Interviewer: This site mixes exposed nonpolar side chains with arginines and an acidic patch, spread over strands and loops. A binder has to cover the greasy parts while suiting the charges beside them. The target is a thiamine pyrophosphate-binding protein from an unclassified Thauera, possibly just one domain of it.

Target sequence: MSPTSTLAAPKLGKKPENVSRKRWLFRISVVMVLLPLFYLPGYFDRIEMNRGAKGLGERMVGEFAVGPWSIRLAEWNLMPPALDGEAGYMKTFSLALCAQCTAQVKAVYIRVGKPRSLRAAGAIFFGSPYRQFANLHVPDRATPDSEVWITLEGWDGSTHQVALPLAEVSPVTAGWLVKKGNPT

Starting binder, with two helices: QEIIRRLIELEKEEEEKFKIQKPLSYEIIVNQVEIDKILDKPEITEEDEKKIEEKEEEIEKLTNEIIHQ

Predicted complex (target, then binder):
């Protein structure tokens, strides 16, 4: 027995046609017009938030504090590293800076392994502060236990870094490296 | 109206920057691959260190071109 609905909608053929049908049709028409308007502000907010969060890439890696700043990092796609000519094997990542970071951060870099210096900080992220891309070179010596180092350079001349396990940043790349390391 | 026009202009500007920055980014990666090949050698000579320095200078140049777009 379902108590979920008491239908009081039997009237479509039984009441004076003009009065009951016109009121019901008018209500439906008003709802159909107004329904989209109720959702428009939330719809745009959701689309922009999803593009920010999910539009960064197919797999959101996470949000990380880097010194006084923070970043959101994502894998652009779920494919393993792909060979691209002289550039070797590359894996594409995307990144967004925190809102207060955009004026302060000069450049963002990504590398497998700890960089020796700012010149060796790896691939540079390019694009806009809220959506930038880098092609991470995966060197032949990389292993599934390797770290991905992200370096932020500020306009004030400061540098700040974070190290993340490669297996956490890109499980597909770590798996690809397992196969490469055990080619049997 | 004005906000929408601004957003369209910003998107166009980002596309133009992307067209310029992507080839520069690729060249940076090529230089890094060459450095990694040198660093993978069992012994790194003074000539190898000189090559690494030259490539790091090229990377710095390309990086500055991207930053100052």
């Amino acid at each position: 027995m379902s108590p979920t609905s008491t239908l009081a909608a039997p009237k479509l053929g039984k009441k004076p046609e003009n009065v009951s049908r016109k009121r019901w049709l008018f209500r439906i028409s008003v709802v159909m017009v107004l329904l989209p308007l109720f959702y428009l502000p939330g719809y745009f907010d959701r689309i922009e938030m999803n593009r920010g969060a999910k539009g960064l890439g197919e797999r959101m890696v996470g949000e990380f504090a880097v010194g006084p700043w923070s970043i959101r990092l994502a894998e652009w796609n779920l494919m393993p590293p792909a060979l691209d000519g002289e550039a070797g094997y590359m894996k594409t990542f995307s990144l967004a800076l925190c809102a207060q970071c955009t004026a302060q951060v000069k450049a963002v870099y990504i590398r497998v392994g700890k960089p020796r210096s700012l010149r060796a900080a790896g691939a540079i992220f390019f694009g806009s502060p809220y959506r930038q891309f880098a092609n991470l070179h995966v060197p032949d010596r990389a292993t599934p236990d390797s770290e991905v180092w992200i370096t932020l350079e500020g306009w004030d001349g400061s540098t700040h870094q974070v190290a993340l396990p490669l297996a956490e940043v890109s499980p597909v790349t770590a798996g690809w490296l397992v196969k490469k390391g055990n080619p049997t | 109206q004005e906000i929408i026009r601004r957003l369209i202009e910003l998107e166009k500007e980002e596309e133009e920057k992307f067209k310029i920055q992507k080839p520069l980014s690729y060249e940076i990666i090529v230089n890094q691959v060459e450095i990694d090949k040198i660093l993978d050698k069992p012994e790194i000579t003074e000539e190898d260190e000189k090559k690494i320095e030259e490539k790091e200078e090229e990377i710095e140049k390309l990086t500055n071109e991207i930053i100052h777009q």

How much of what follows is measured?

Designer: None of it: the structures and the verdicts on binding are all computed, with no experiment behind them. Each round makes one mutation in the template, the best design so far, and is judged against it.

Interviewer: The first round is E60D, in the binder's second helix. E60 forms a salt bridge with the target's R119.

Designer: Predicted binding is about the same. The shorter aspartate still pairs with R119 and also rests against it, though the binder's D40 loses its bridge to the target's R141. We keep the starting design.

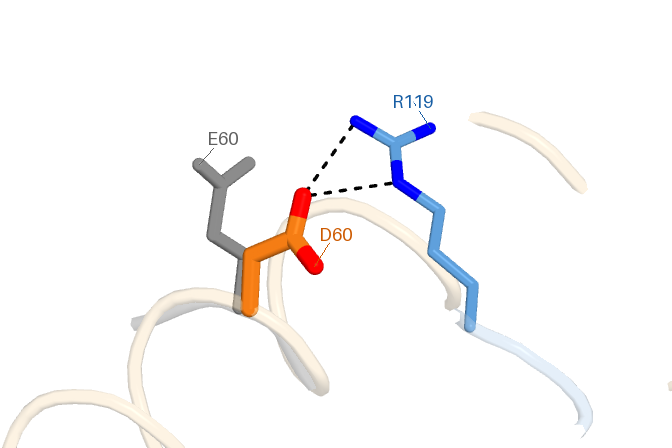
E60D beside the target's R119, with the old binder overlaid on the new pose, the old side chain gray, the new one orange and target residues blue. Dashes in these pictures mark polar contacts in a single prediction; the text follows the consensus of the predictions, so the two can differ.

Interviewer: Near that helix's end, I67 lies against the target's K106, A107, I124 and W155. What about I67Q?

Designer: It is predicted to bind more weakly. Glutamine holds on only to K106. A polar amide is probably a poor cover for this largely nonpolar patch, and the isoleucine stays.

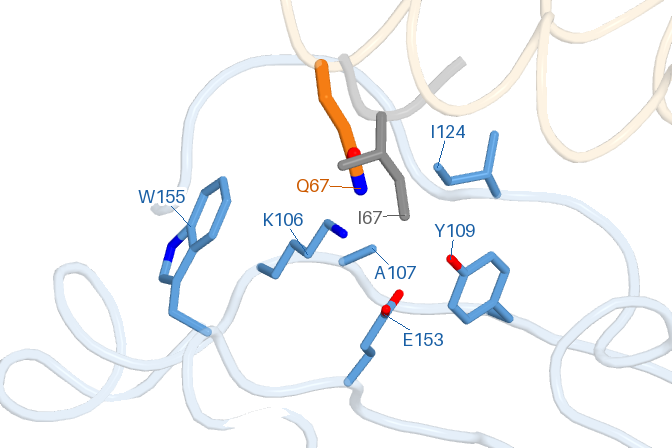
I67Q with the target's K106, A107, Y109, I124, E153 and W155.

Interviewer: In the first helix, Y26 touches the target's D84 and A87 and hydrogen-bonds to the D84 backbone. What does Y26E do?

Designer: That mutation is predicted to impair binding, so it is dropped. Glutamate finds no lasting partner, and the binder's I29 and V30 lose touch with the target's A87 and E86, respectively. It likely removes useful nonpolar bulk while bringing negative charge toward an acidic patch.

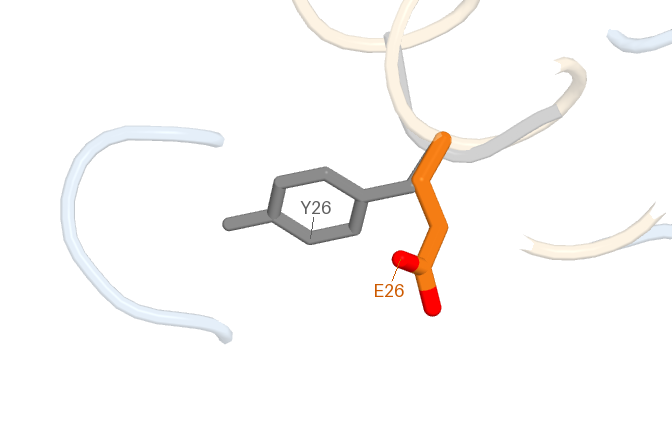
Y26E, with the old binder overlaid on the new pose and no target residue near enough to draw.

Interviewer: I66, in the second helix, leans on the target's I124. How does I66V fare?

Designer: It is predicted to bind more tightly and becomes the template. Valine touches the same I124, so the contacts don't explain the gain. A smaller side chain may simply fit more comfortably.

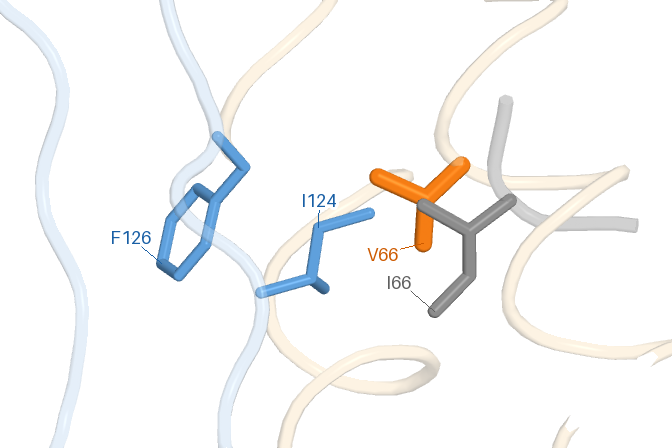
I66V with the target's I124 and F126.

Interviewer: On the same helix, E57 only grazes the target's R119. And with E57D?

Designer: Predicted binding hardly moves. Aspartate forms a salt bridge with R119, and the binder's E60 settles against that arginine too. With acids already nearby, another may add little. The template is unchanged.

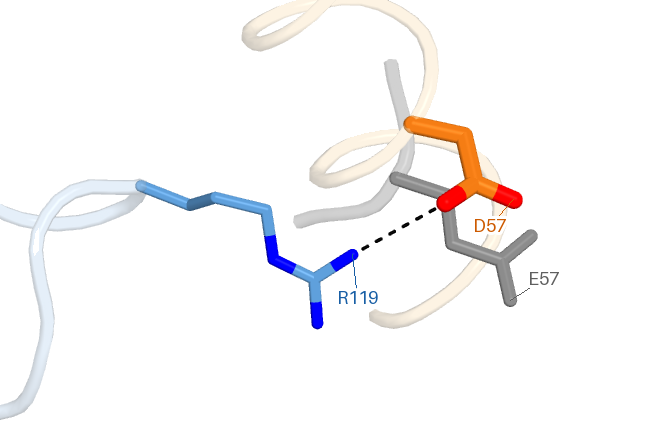
E57D beside the target's R119.

Interviewer: Late in the first helix, L39 brushes the target's R116. What comes of L39F?

Designer: There is no real change in predicted binding. The ring does lie against R116, but perhaps too near the edge of the interface to matter. Leucine stays.

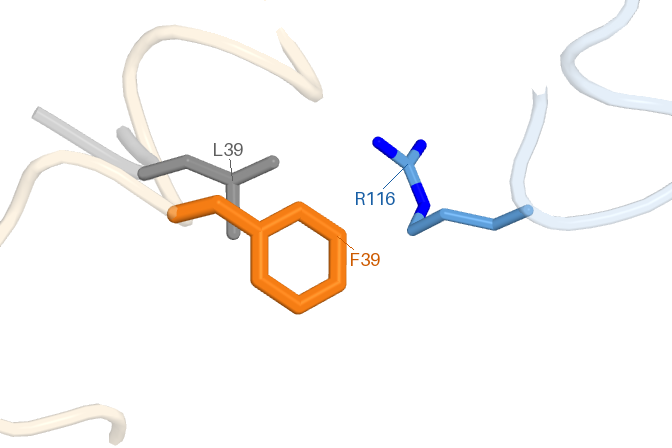
L39F beside the target's R116.

Interviewer: I29, in the first helix, nestles among the target's A87, M90, A123, N135 and H137. What happens with I29W?

Designer: The tryptophan version is predicted to bind more weakly and is set aside. It keeps M90, N135 and H137, but trades A87 and A123 for D84 and G88. The binder's D36 gains contacts with the target's H137 and P139, while its Y26 loses the D84 backbone bond and its hold on A87 and M90. I infer that the large ring disturbs its neighbour's fit.

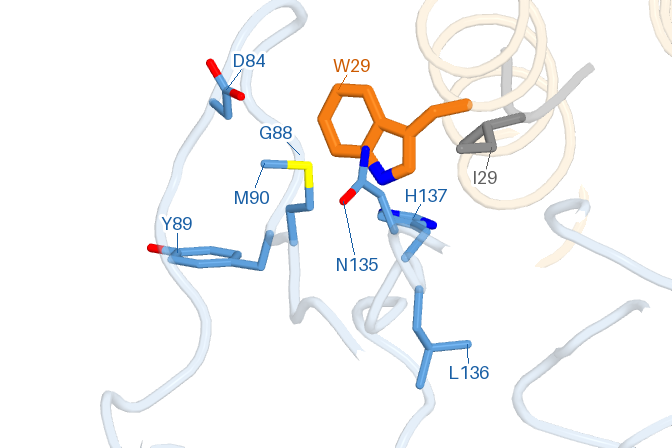
I29W with the target's D84, G88, Y89, M90, N135, L136 and H137.

Interviewer: I4, near the binder's start, has no stable contact with the target. What about I4V?

Designer: It leaves predicted binding about level. Valine makes no lasting contact either, which probably explains why, although the binder's L39 now rests on the target's R116. It isn't kept.

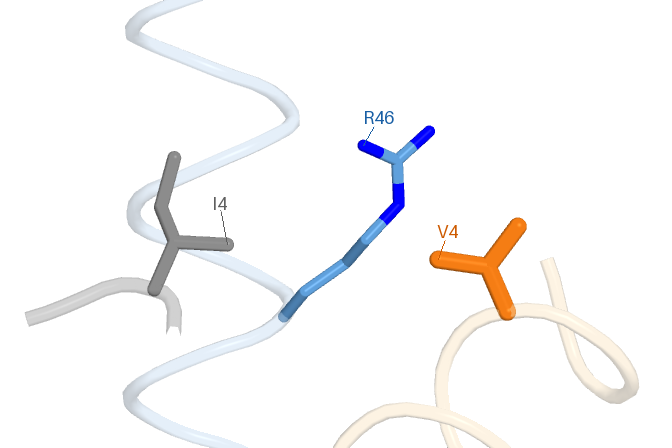
I4V near the target's R46, with the old binder overlaid on the new pose.

Interviewer: Back to I29, in its niche between the target's A87, M90, A123, N135 and H137. How does I29R do?

Designer: It is predicted to bind far more weakly. Arginine makes a salt bridge with D84 but gives up M90 and A123, and the binder's Y26 again loses M90 and the D84 backbone bond. As with tryptophan, the niche seems ill suited to a larger side chain, and partly burying a charge may add to the cost. Isoleucine remains.

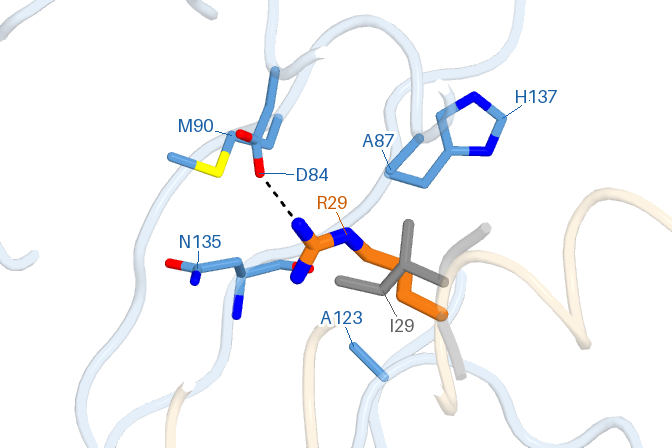
I29R with the target's D84, A87, M90, A123, N135 and H137.

Interviewer: Early in the first helix, I8 touches the target's Y43. What is the effect of I8V?

Designer: Very little, in the prediction. Valine no longer holds Y43, suggesting that this outlying contact is dispensable. The template stands.

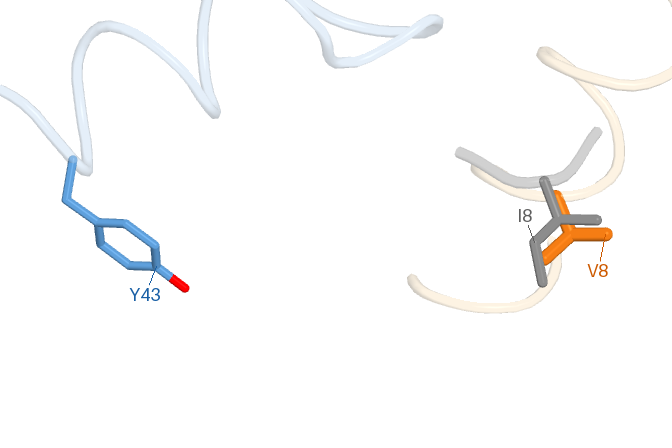
I8V near the target's Y43.

Interviewer: Further along, E14 just skims the target's S128. And E14T?

Designer: The two are predicted to bind about equally. Threonine has no regular partner, but there was apparently little to lose. We keep E14.

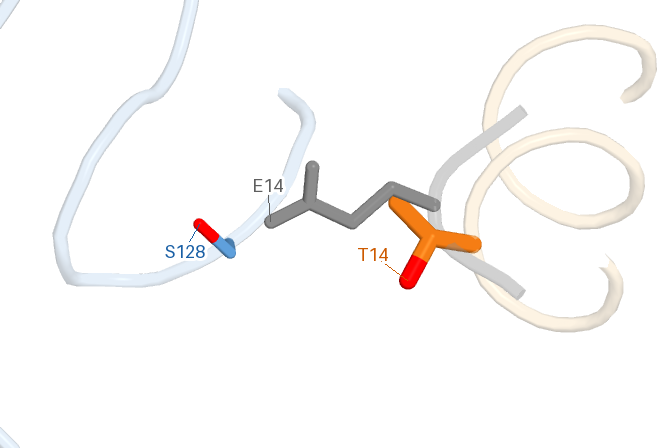
E14T near the target's S128.

Interviewer: In the current template, I67 contacts the target's K106, A107 and W155. What does I67V do?

Designer: Predicted binding holds steady, and the template does too. Valine loses A107 but keeps K106 and W155, while the binder's I28 picks up the target's I124. Set beside glutamine, this suggests that nonpolar character matters more here than exact size.

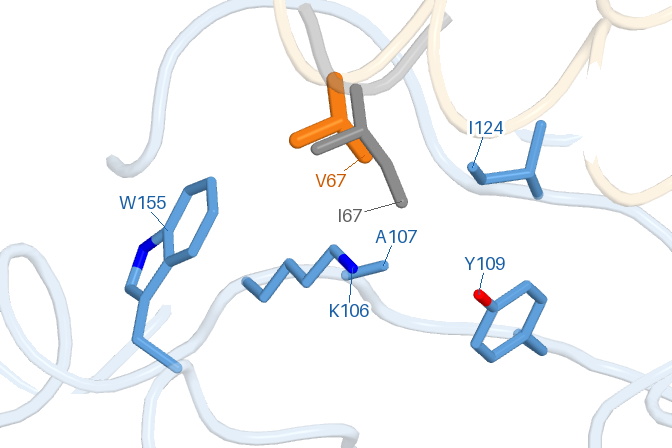
I67V with the target's K106, A107, Y109, I124 and W155.

Interviewer: E53, in the second helix, bridged to the target's R119 at the start but has no lasting contact in this template. What about E53N?

Designer: It makes no appreciable difference to predicted binding and isn't adopted. Asparagine also goes unpartnered. Elsewhere, a salt bridge appears between the binder's E11 and the target's R46, with no evident benefit.

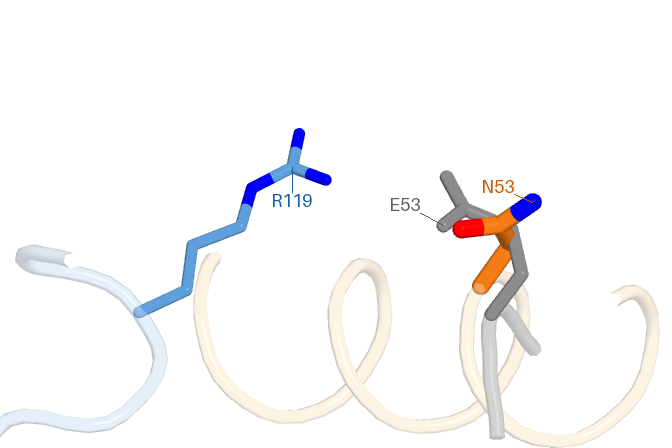
E53N near the target's R119.

Interviewer: And E53D, which shortens that unpaired glutamate but keeps its charge?

Designer: Predicted binding is again similar. Aspartate forms no stable contact either, so we stay with glutamate.

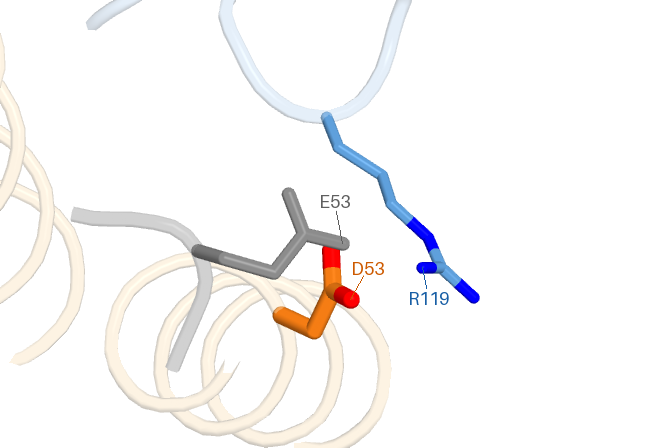
E53D near the target's R119.

Interviewer: What if the same free side chain has its charge reversed, with E53K?

Designer: The prediction is essentially unchanged. Lysine stays clear of the target, presumably in solvent, and the binder's L39 comes to lie on the target's R116. It isn't carried forward.

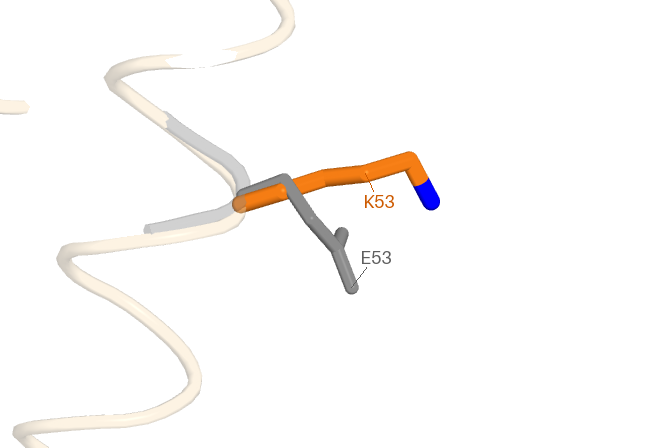
E53K, with the old binder overlaid on the new pose and no target residue near enough to draw.

Interviewer: E53A cuts that glutamate down to a methyl group. What then?

Designer: It is predicted neither to improve nor to impair binding, and E53 stays. Alanine has no persistent contact. Since acid, amide, base and methyl all do alike, this position seems to contribute little.

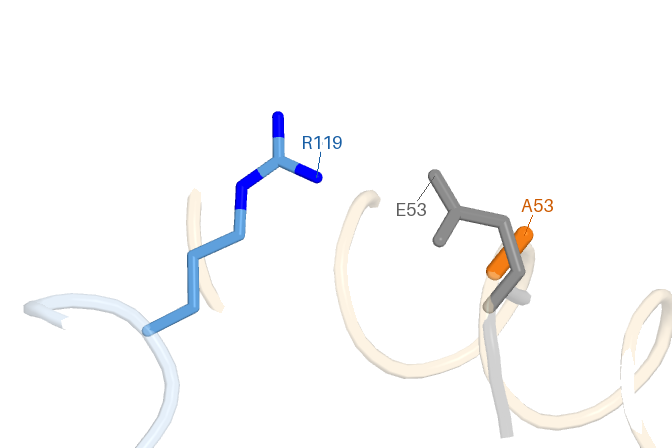
E53A near the target's R119.

Interviewer: Y26 now hydrogen-bonds to the backbone of the target's D84 and E86 and lies against A87 and M90. How does Y26I fare?

Designer: It is predicted to bind about as tightly as the template, which we retain. Isoleucine keeps only M90, and the hydrogen bonds are gone. Given the glutamate result, nonpolar bulk and the absence of negative charge seem to count for more than those bonds.

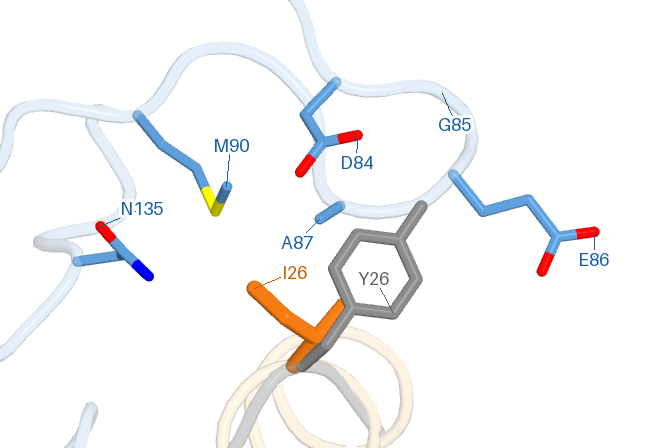
Y26I with the target's D84, G85, E86, A87, M90 and N135.

Interviewer: T63, in the second helix, rests on the target's Y109. What does T63R do?

Designer: It is predicted to improve binding and becomes the template. Arginine keeps Y109, reaches R119 and I124, and hydrogen-bonds to the backbone of L118 and R119. The binder's I28 also gains packing on the target's I124, and its E60 on R119. The long side chain probably supplies nonpolar contact while its tip satisfies the loop's carbonyls, with the binder's nearby acids perhaps offsetting the positive charges.

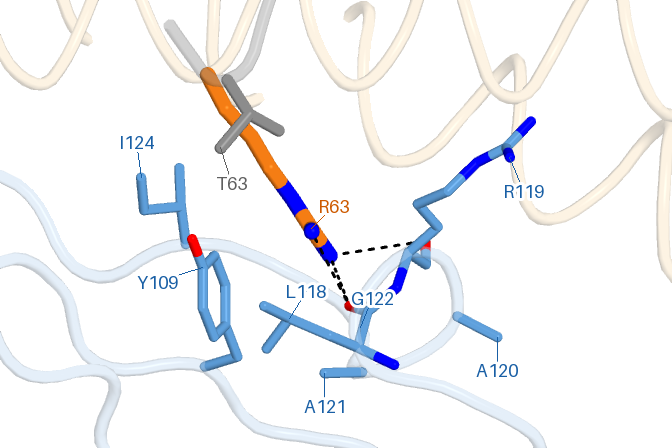
T63R with the target's Y109, L118, R119, A120, A121, G122 and I124.

Interviewer: Which design comes out best overall?

Designer: The one carrying I66V and T63R. It is predicted to bind far more tightly than the starting binder, and its interface is modelled with confidence.

Final sequence: QEIIRRLIELEKEEEEKFKIQKPLSYEIIVNQVEIDKILDKPEITEEDEKKIEEKEEEIEKLRNEVIHQ

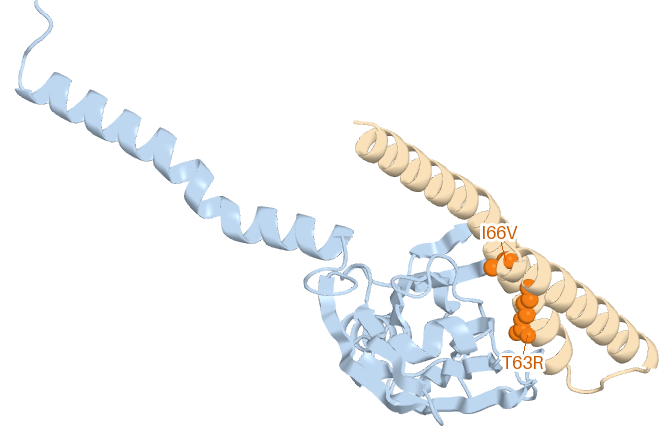
The final complex, with the target pale blue, the binder pale orange and the side chains that differ from the start as orange spheres.

Interviewer: So what does this target want from a binder?

Designer: On the first helix, the predictions favor a compact, nonpolar isoleucine at binder position 29, among the target's A87, M90 and H137. Position 26 suits tyrosine or isoleucine against M90. The binder's F18, Q21, K22 and S25 cover the target's F126, and Q32 bonds to the backbone of G122 and A123, though none of those binder residues was varied.

On the second helix, they favor arginine at 63 to reach the target's loop backbone, valine at 66 against I124, and isoleucine or valine at 67 by W155. An acid of either length at 60 pairs with R119. Binder positions 4, 8, 14, 39, 53 and 57 tolerate the mutations tried.

They argue against large or charged side chains at 29, an acid at 26 and a polar amide at 67. A new salt bridge alone is no promise of tighter predicted binding, especially when it costs nonpolar packing.